# Exploring an antibody interface with a Sphingomonadales ABM domain

The starting design is an antibody Fv that sits against the helices of an ABM domain-containing protein from Sphingomonadales. Its light chain makes most of the contacts, with the heavy chain's CDR-H2 loop alongside. Every structure and outcome here comes from computer prediction, and no binding was measured.

Target: MISTIVRFKLAPGETHEEALEEIKKTIPIYQAAAPALIRKAIHLDAEAGVGRSIYLWADRASAEAFFARASEMIKAKTGHAPDVEYLDCDIVVDNQSGDVIFN

Starting design: VH: EVQLVQSGPELKKPGASVKVSCKASGYTFTKDDMNWVRQAPGQGLEWMGWIFTSISYPTYADDFKGRFVFSLDTSVSTAYLQISSLKAEDTAVYYCERESDDGNWGQGTLVTVSS VL: DIQVTQSPSSLSASVGDRVTITCITSTDDYVIVNWYQQKPGKVPKLLISGDTTLQPGVPSRFSGSGSGTDFTLTISSLQPEDVATYYCLQMNFLIDTFGQGTKVEIK

Predicted complex (target, then binder):
């Protein structure tokens, strides 16, 4: 398993509600990324004008393939590729399932 | 000059397997990903998926998860599409397409499945 | 599910007419639309990439526009050589999806 963190900026003057509405449109894409994408959490700080997406992936190859494609598309629309931080998961504690996963 | 040259037409019976090749030249094979596209006779284009050539990682559209396998041999700059347990509905032209701003397509490979 | 609706499915127009083909997607986050032309018995040809970028050698009467979920291919003055089937390709972070195609004919 591997985690990825993507930090992003909100549009100038974008409210929490506006940013959330745009992000909701992406939900079907991330649902379709199962089972390779295990979980995604999206954090917004409208006062600071920033956000973070935290992903949990089944493996590094699936994360790399996703971000290779997504980065090209984001760059085409905004002029800049996102910074993607890759973090190997040594241990996952999942209280919903009651599992502990050692990698 | 970029070229994608596909293997010749195939005639198969139901239940057989087929492997279509797509040999690339004129660019660095591992820098651009390879798409596969199907077109049944008289029908529209269907995107089947792509293979991320730098690490040989395939992604499939939902309708092509299972019997369809993408692979590479980077030593000969060649992408492969393998179809197992062939059905009559698999009868189509199969294209490889280079993921690039230039939009390079192979010439297509007709696979005919008939009893 | 990700859906792409292309319209019309076919059209017949006169030489010199303005032709408009639309492509509506079910998602709009960083969606990119490409447009392809396919003549009978030929491989598809990329006309427009990245929503609006005209490919080298493609006549300037072709243009792409749109944003969000609504994308349009326009032929400003239809010519006899433009008889073909046109496809949009919607690309998102995970997959591509072709529209159903639009067959363009001269009446």
């Amino acid at each position: 398993m591997i985690s990825t963190i993507v930090r992003f900026k909100l549009a100038p003057g974008e409210t929490h509600e506006e940013a959330l509405e745009e992000i909701k449109k992406t939900i079907p894409i991330y649902q379709a990324a199962a089972p390779a994408l295990i979980r995604k959490a999206i954090h917004l700080d409208a006062e600071a004008g920033v956000g973070r997406s935290i992903y949990l992936w089944a493996d590094r190859a699936s994360a790399e393939a996703f971000f290779a494609r997504a980065s090209e598309m984001i760059k085409a629309k905004t002029g800049h590729a996102p910074d993607v931080e890759y973090l190997d998961c040594d241990i996952v504690v999942d209280n919903q399932s009651g599992d502990v996963i050692f990698n | 000059e970029v070229q994608l040259v596909q293997s010749g037409p195939e005639l198969k019976k139901p239940g057989a397997s087929v492997k279509v090749s797509c040999k690339a030249s004129g660019y660095t094979f591992t820098k651009d990903d390879m798409n596969w596209v199907r077109q049944a006779p008289g029908q529209g284009l269907e995107w089947m998926g792509w293979i991320f050539t730098s690490i040989s990682y395939p992604t499939y559209a939902d309708d092509f998860k299972g019997r369809f396998v993408f692979s590479l041999d980077t030593s000969v700059s060649t992408a492969y599409l393998q179809i197992s347990s062939l059905k009559a509905e698999d009868t189509a032209v199969y294209y490889c397409e280079r993921e690039s701003d230039d939009g390079n397509w192979g010439q297509g490979t007709l696979v005919t499945v008939s009893s | 599910d990700i859906q792409v609706t292309q319209s019309p499915s076919s059209l017949s127009a006169s030489v010199g007419d303005r032709v408009t083909i639309t492509c509506i997607t079910s998602t709009d986050d960083y969606v990119i639309v490409n447009w392809y032309q396919q003549k009978p018995g030929k491989v598809p040809k990329l006309l427009i990439s990245g929503d609006t970028t005209l490919q080298p050698g493609v006549p300037s009467r072709f243009s792409g526009s749109g944003s969000g979920t609504d994308f349009t291919l326009t032929i400003s003055s239809l010519q006899p050589e433009d008889v073909a089937t046109y496809y949009c390709l919607q690309m998102n972070f995970l997959i591509d999806t072709f529209g159903q195609g639009t067959k363009v004919e001269i009446k």

Residues are numbered sequentially along each chain, and antibody residues are labelled heavy or light. CDR-L3 meets a hydrophobic patch around the target's Ile29, Phe66 and Met73 and makes polar contacts with its Arg69. CDR-L1 spans the target's Lys25 and Lys77, while CDR-H2 lies near its Ala61 and Ala65. Each variant is compared with the parent sequence, meaning the best design so far.

## 1. Light Phe93Glu, Leu94Tyr and Asp96Asn

Light Phe93 and Leu94 cover the target's hydrophobic patch, and light Asp96 forms a salt bridge with its Arg69. Predicted binding is reduced, and the variant cannot be placed reliably. A charge on a greasy surface is a plausible cause, though the three effects cannot be separated.

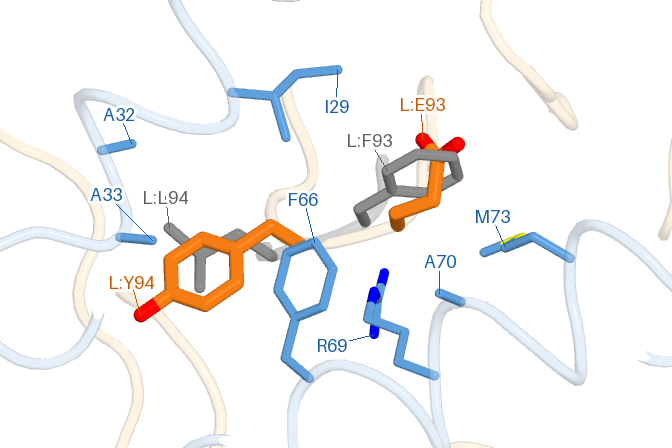
Light Phe93Glu and Leu94Tyr near target Ile29, Phe66 and Met73, with old side chains in gray, new ones in orange and target residues in blue. Dashes in these pictures mark polar contacts in a single prediction; the discussion ignores those that don't recur across predictions.

## 2. Heavy Tyr57Val and light Asn92Val

Heavy Tyr57 lies across target Ala61, Ser62 and Ala65. Light Asn92 touches target Ile29, and its backbone hydrogen-bonds to target Arg69. The pair is predicted to be harmful. No dependable binding mode emerges, but valine may be too short to replace the tyrosine ring.

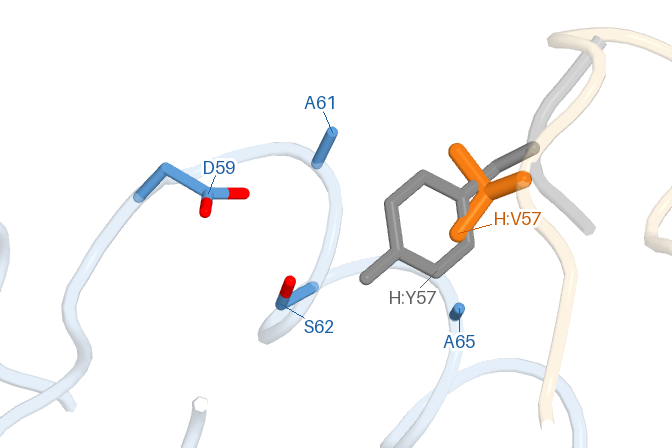
Heavy Tyr57Val beside target Ala61, Ser62 and Ala65.

## 3. Heavy Tyr57Phe and light Ile32Val

Heavy Tyr57 loses its hydroxyl, and light Ile32, which contacts target Met73, loses a methyl group. The result is a predicted loss. The variant's position is too uncertain to show which trim matters.

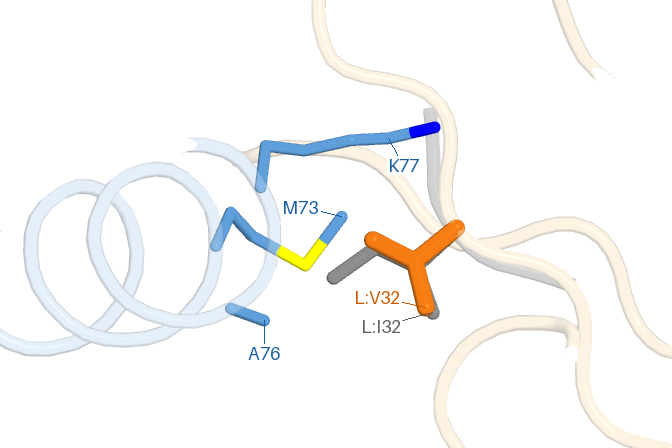
Light Ile32Val near target Met73, Ala76 and Lys77.

## 4. Heavy Phe52His and light Tyr30Trp

Heavy Phe52 rests on target Ala65 and Ala68, and light Tyr30 on target Ile74, Lys77 and Thr78. Predicted binding is improved, and both substitutions enter the parent sequence.

Light Trp30 reaches target Thr26, Met73, Ile74 and Lys77 and adds a backbone-to-backbone hydrogen bond with target Lys25. Heavy His52 keeps the contact with target Ala65, which heavy Trp50 now touches too. The larger indole may bridge the target's helices better, although the histidine could also contribute.

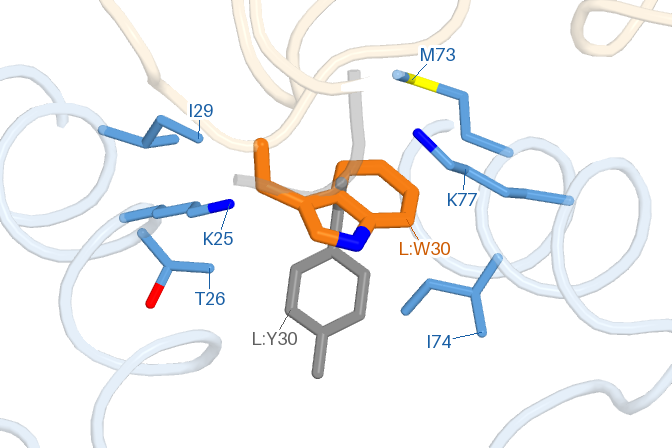
Light Tyr30Trp among target Lys25, Thr26, Met73, Ile74 and Lys77, with the old binder laid onto the new pose.

## 5. Light Ile32Leu and Asp96Ser

In the parent sequence, light Ile32 touches target Met73 and Lys77, and light Asp96 pairs with target Arg69. These substitutions are predicted to boost binding greatly, and both are kept.

Light Leu32 adds a contact with target Ala76, perhaps because its branch point lies farther from the backbone. Light Ser96 replaces the salt bridge with a hydrogen bond, so a negative charge here appears dispensable.

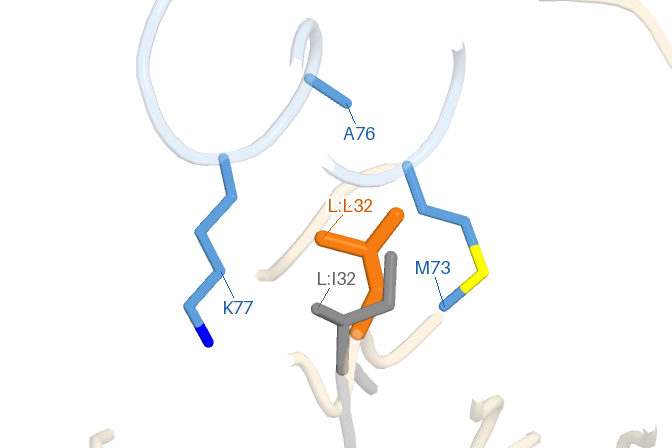
Light Ile32Leu against target Met73, Ala76 and Lys77.

## 6. Heavy Ser56Gly and light Thr53Lys

Neither heavy Ser56 nor light Thr53 has a lasting contact with the target. Predicted binding is essentially unchanged, and the parent sequence stays. The new residues do not engage the target either, which probably explains the tolerance, though heavy His52 loses a contact with target Ala68.

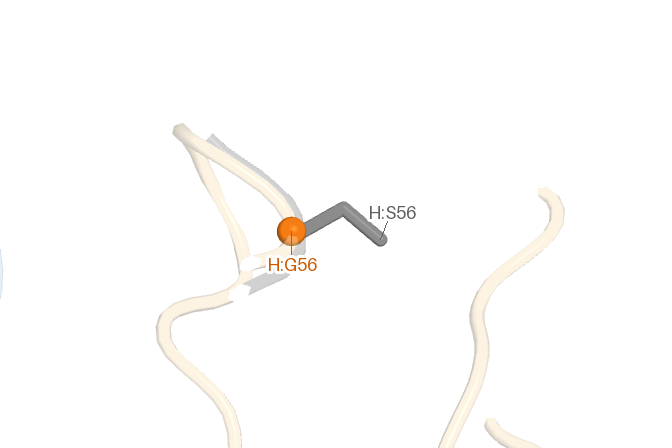
Heavy Ser56Gly, with no target residue close enough to draw.

## 7. Light Asp51Leu and Asn92Leu

Light Asp51 forms a salt bridge with target Lys77, while light Asn92 sits between target Ile29 and Arg69. A large predicted loss follows, with no trustworthy model of the complex. Leucine cannot pair with lysine, and removing the asparagine's polar side chain may add to the cost.

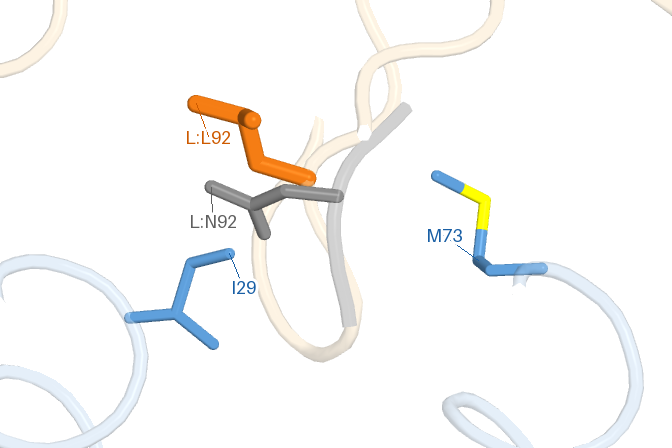
Light Asn92Leu near target Ile29 and Met73.

## 8. Heavy Ile55Phe and light Leu94Met

Heavy Ile55 touches target Ala61, and light Leu94 nestles among target Ile29, Ala32, Ala33 and Phe66. The changes are predicted to be harmless but bring no clear benefit, so neither is kept.

Heavy Phe55 extends to target Arg60 and Glu64, while light Met94 retains only target Ala33 and Phe66. Methionine, hydrophobic and similar in size, may be an adequate stand-in, or the two changes may offset each other.

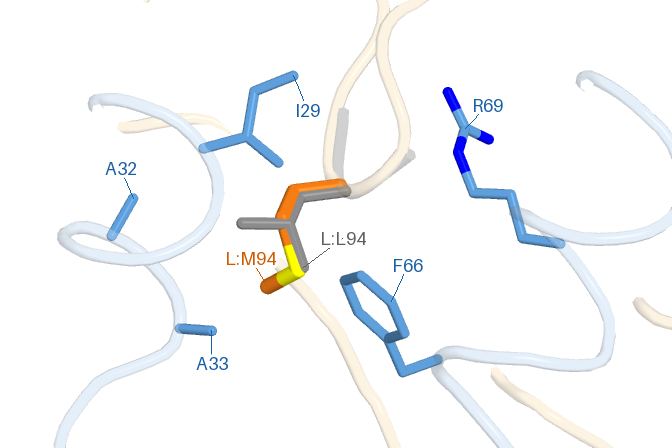
Light Leu94Met among target Ile29, Ala32, Ala33 and Phe66.

## 9. Heavy His52Leu, heavy Ile55Tyr and light Leu94Trp

Heavy His52 contacts target Ala65 and Ala68, heavy Ile55 meets target Ala61, and light Leu94 occupies the hydrophobic patch. Predicted binding is sharply reduced.

Heavy Leu52 trades target Ala68 for Glu64, to which heavy Tyr55 hydrogen-bonds. Light Trp94 reaches target Trp57 but leaves Ala32. These contacts do not explain the loss, though the indole may be too bulky.

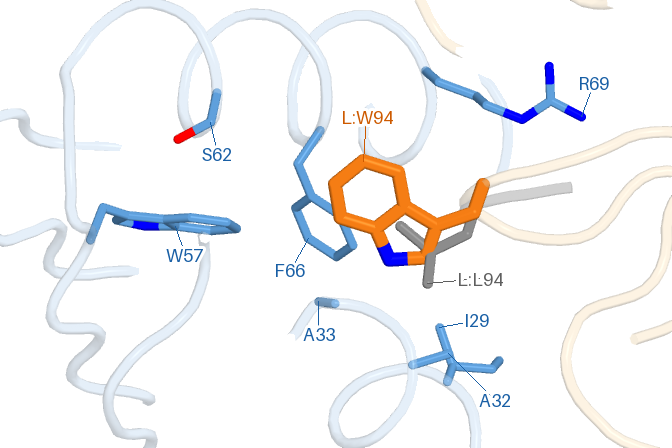
Light Leu94Trp near target Ile29, Ala33, Trp57 and Phe66.

## 10. Heavy Ser54Lys, heavy Ile55Thr and light Asp29Glu

Heavy Ser54 has no persistent contact, heavy Ile55 touches target Ala61, and light Asp29 only grazes target Lys25, Thr26 and Ile29. Together the substitutions give a large predicted gain, and all three are carried forward.

Heavy Thr55 and His52 now contact target Glu64, and heavy Lys54 brushes it. The longer light Glu29 reaches target Pro28. A positive charge near the target's glutamate may help, but no single substitution can be credited.

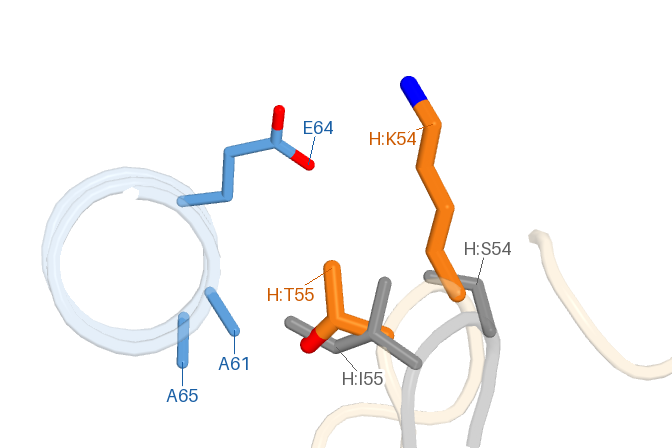
Heavy Ile55Thr and Ser54Lys near target Ala61, Glu64 and Ala65.

## 11. Light Asn92Leu and Leu94Trp

Light Asn92 and Leu94 both touch target Ile29, and the former's backbone bonds to target Arg69. This combination is predicted to diminish binding severely.

That backbone bond disappears, and target Arg69 picks up heavy Asp33, Asn35 and Glu99. Light Trp30 loses its bond to target Lys25, and light Asp51 its salt bridge to target Lys77. Such widespread changes suggest that the altered loop shifts the whole antibody.

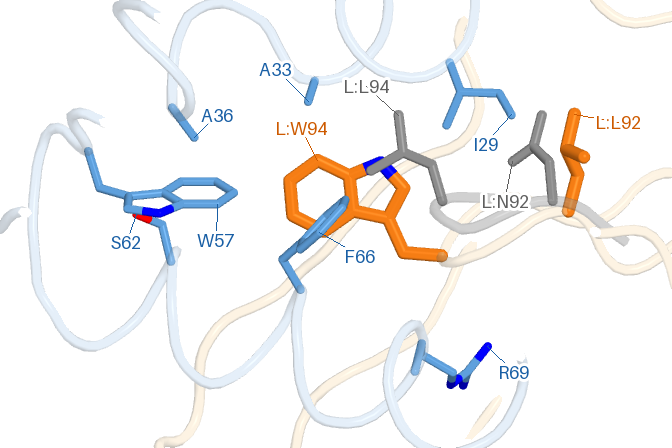
Light Leu94Trp and Asn92Leu near target Ile29, Phe66 and Arg69.

## 12. Heavy His52Asn and light Leu94Gly

Heavy His52 lies along target Glu64, Ala65 and Ala68, and light Leu94 contacts target Ile29, Ala32, Ala33 and Phe66. Predicted binding is greatly reduced, and the antibody has no convincing placement. Glycine would leave the leucine's space empty and could loosen the loop.

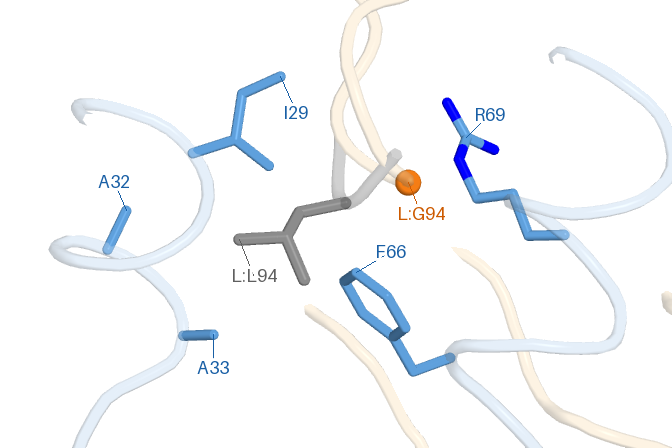
Light Leu94Gly near target Ile29, Ala33 and Phe66, with the variant laid onto the earlier design's pose.

## 13. Heavy Lys54Val and light Leu94Asp

Heavy Lys54 skims target Glu64, while light Leu94 sits in the hydrophobic patch. The pair is predicted to be very harmful. Heavy Val54 makes no lasting contact, and light Asp94 only brushes target Ile29, Ala32 and Arg69. A carboxylate likely suits this nonpolar site poorly, and the lysine's charge is gone too.

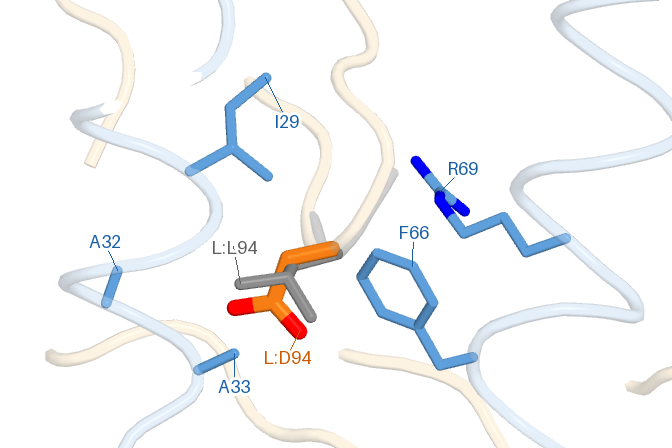
Light Leu94Asp near target Ile29, Ala32, Phe66 and Arg69.

## 14. Heavy Thr55Asn and light Phe93Gln

Heavy Thr55 touches target Ala61 and Glu64. Light Phe93 is surrounded by target Ile29, Tyr30, Phe66, Ala70, Met73 and Ile74. The outcome is a predicted loss.

Heavy Asn55 hydrogen-bonds to the backbone of target Ala61, and light Gln93 to target Tyr30. However, contacts with target Met73 and Glu64 fall away, and light Leu94 leaves target Ile29. The new bonds apparently cannot repay the lost packing.

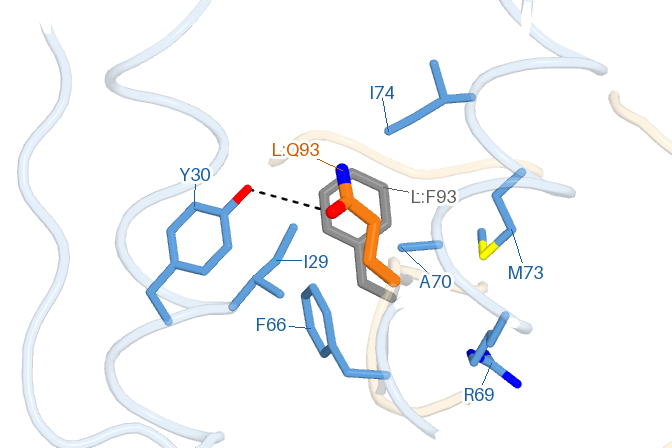
Light Phe93Gln among target Ile29, Tyr30, Phe66, Met73 and Ile74.

## 15. Heavy Thr55Ser, heavy Tyr57Gln and light Leu94Thr

Heavy Thr55 and Tyr57 cover target Ala61, Ser62, Glu64 and Ala65, while light Leu94 fills its hydrophobic site. Predicted binding falls steeply. Heavy Ser55 keeps only target Ala61, heavy Gln57 only target Ala65, and light Thr94 only target Phe66. All three are smaller and more polar, which probably thins the packing.

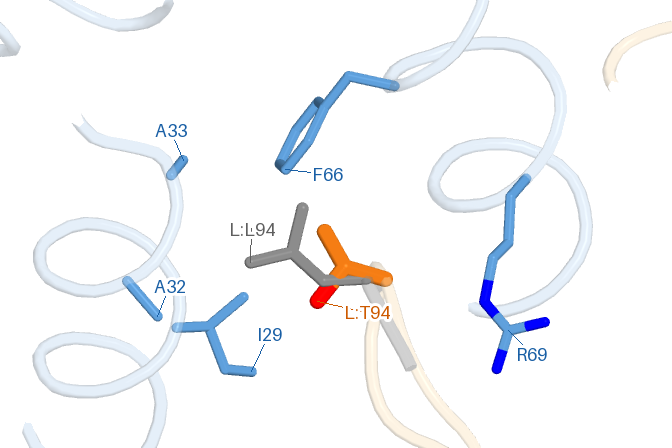
Light Leu94Thr near target Ile29, Ala32, Ala33 and Phe66.

## 16. Light Asp28Thr and Asn92Thr

Light Asp28 forms a salt bridge with target Lys25, and light Asn92 contacts target Ile29 and Arg69. The substitutions are predicted to diminish binding substantially.

Light Thr28 hardly reaches the lysine, and light Thr92 keeps the backbone bond but leaves target Ile29. Light Glu29 slips off target Pro28, and light Trp30 loses its bond to target Lys25. The salt bridge may help hold CDR-L1 in place.

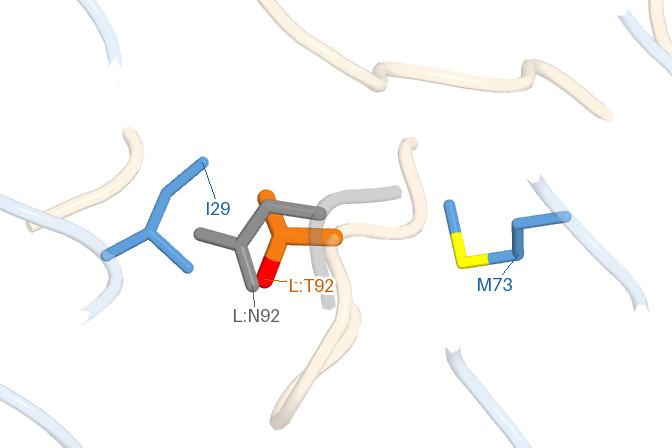
Light Asn92Thr near target Ile29 and Met73.

## What this target wants

The best design is variant 10, with a confidently modelled interface and much better predicted binding than the start. It carries heavy Phe52His, Ser54Lys and Ile55Thr, and light Asp29Glu, Tyr30Trp, Ile32Leu and Asp96Ser.

Final design: VH: EVQLVQSGPELKKPGASVKVSCKASGYTFTKDDMNWVRQAPGQGLEWMGWIHTKTSYPTYADDFKGRFVFSLDTSVSTAYLQISSLKAEDTAVYYCERESDDGNWGQGTLVTVSS VL: DIQVTQSPSSLSASVGDRVTITCITSTDEWVLVNWYQQKPGKVPKLLISGDTTLQPGVPSRFSGSGSGTDFTLTISSLQPEDVATYYCLQMNFLISTFGQGTKVEIK

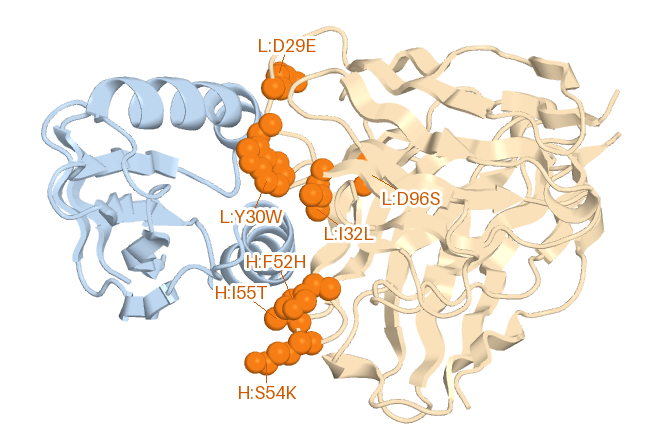
The whole final complex, with the target pale blue, the binder pale orange and side chains that differ from the start as orange spheres.

Every variant changes several residues, so preferences at single positions are inferences. The predictions favor a hydrophobic center, with light Phe93 and a medium-sized nonpolar residue such as light Leu94 against target Ile29 and Phe66, and light Trp30 and Leu32 around target Met73. They also favor keeping acidic light Asp28 and Asp51 opposite target Lys25 and Lys77. Target Arg69 is well served by the CDR-L3 backbone and a small polar light Ser96.

On the heavy chain, the favored arrangement is Tyr57 over target Ala61 and Ala65, with His52, Lys54 and Thr55 near target Glu64. The predictions argue against replacing light Asn92 or heavy Tyr57, removing either lysine's salt bridge, making light position 93 polar, or putting a tiny, polar or bulky aromatic residue at light position 94.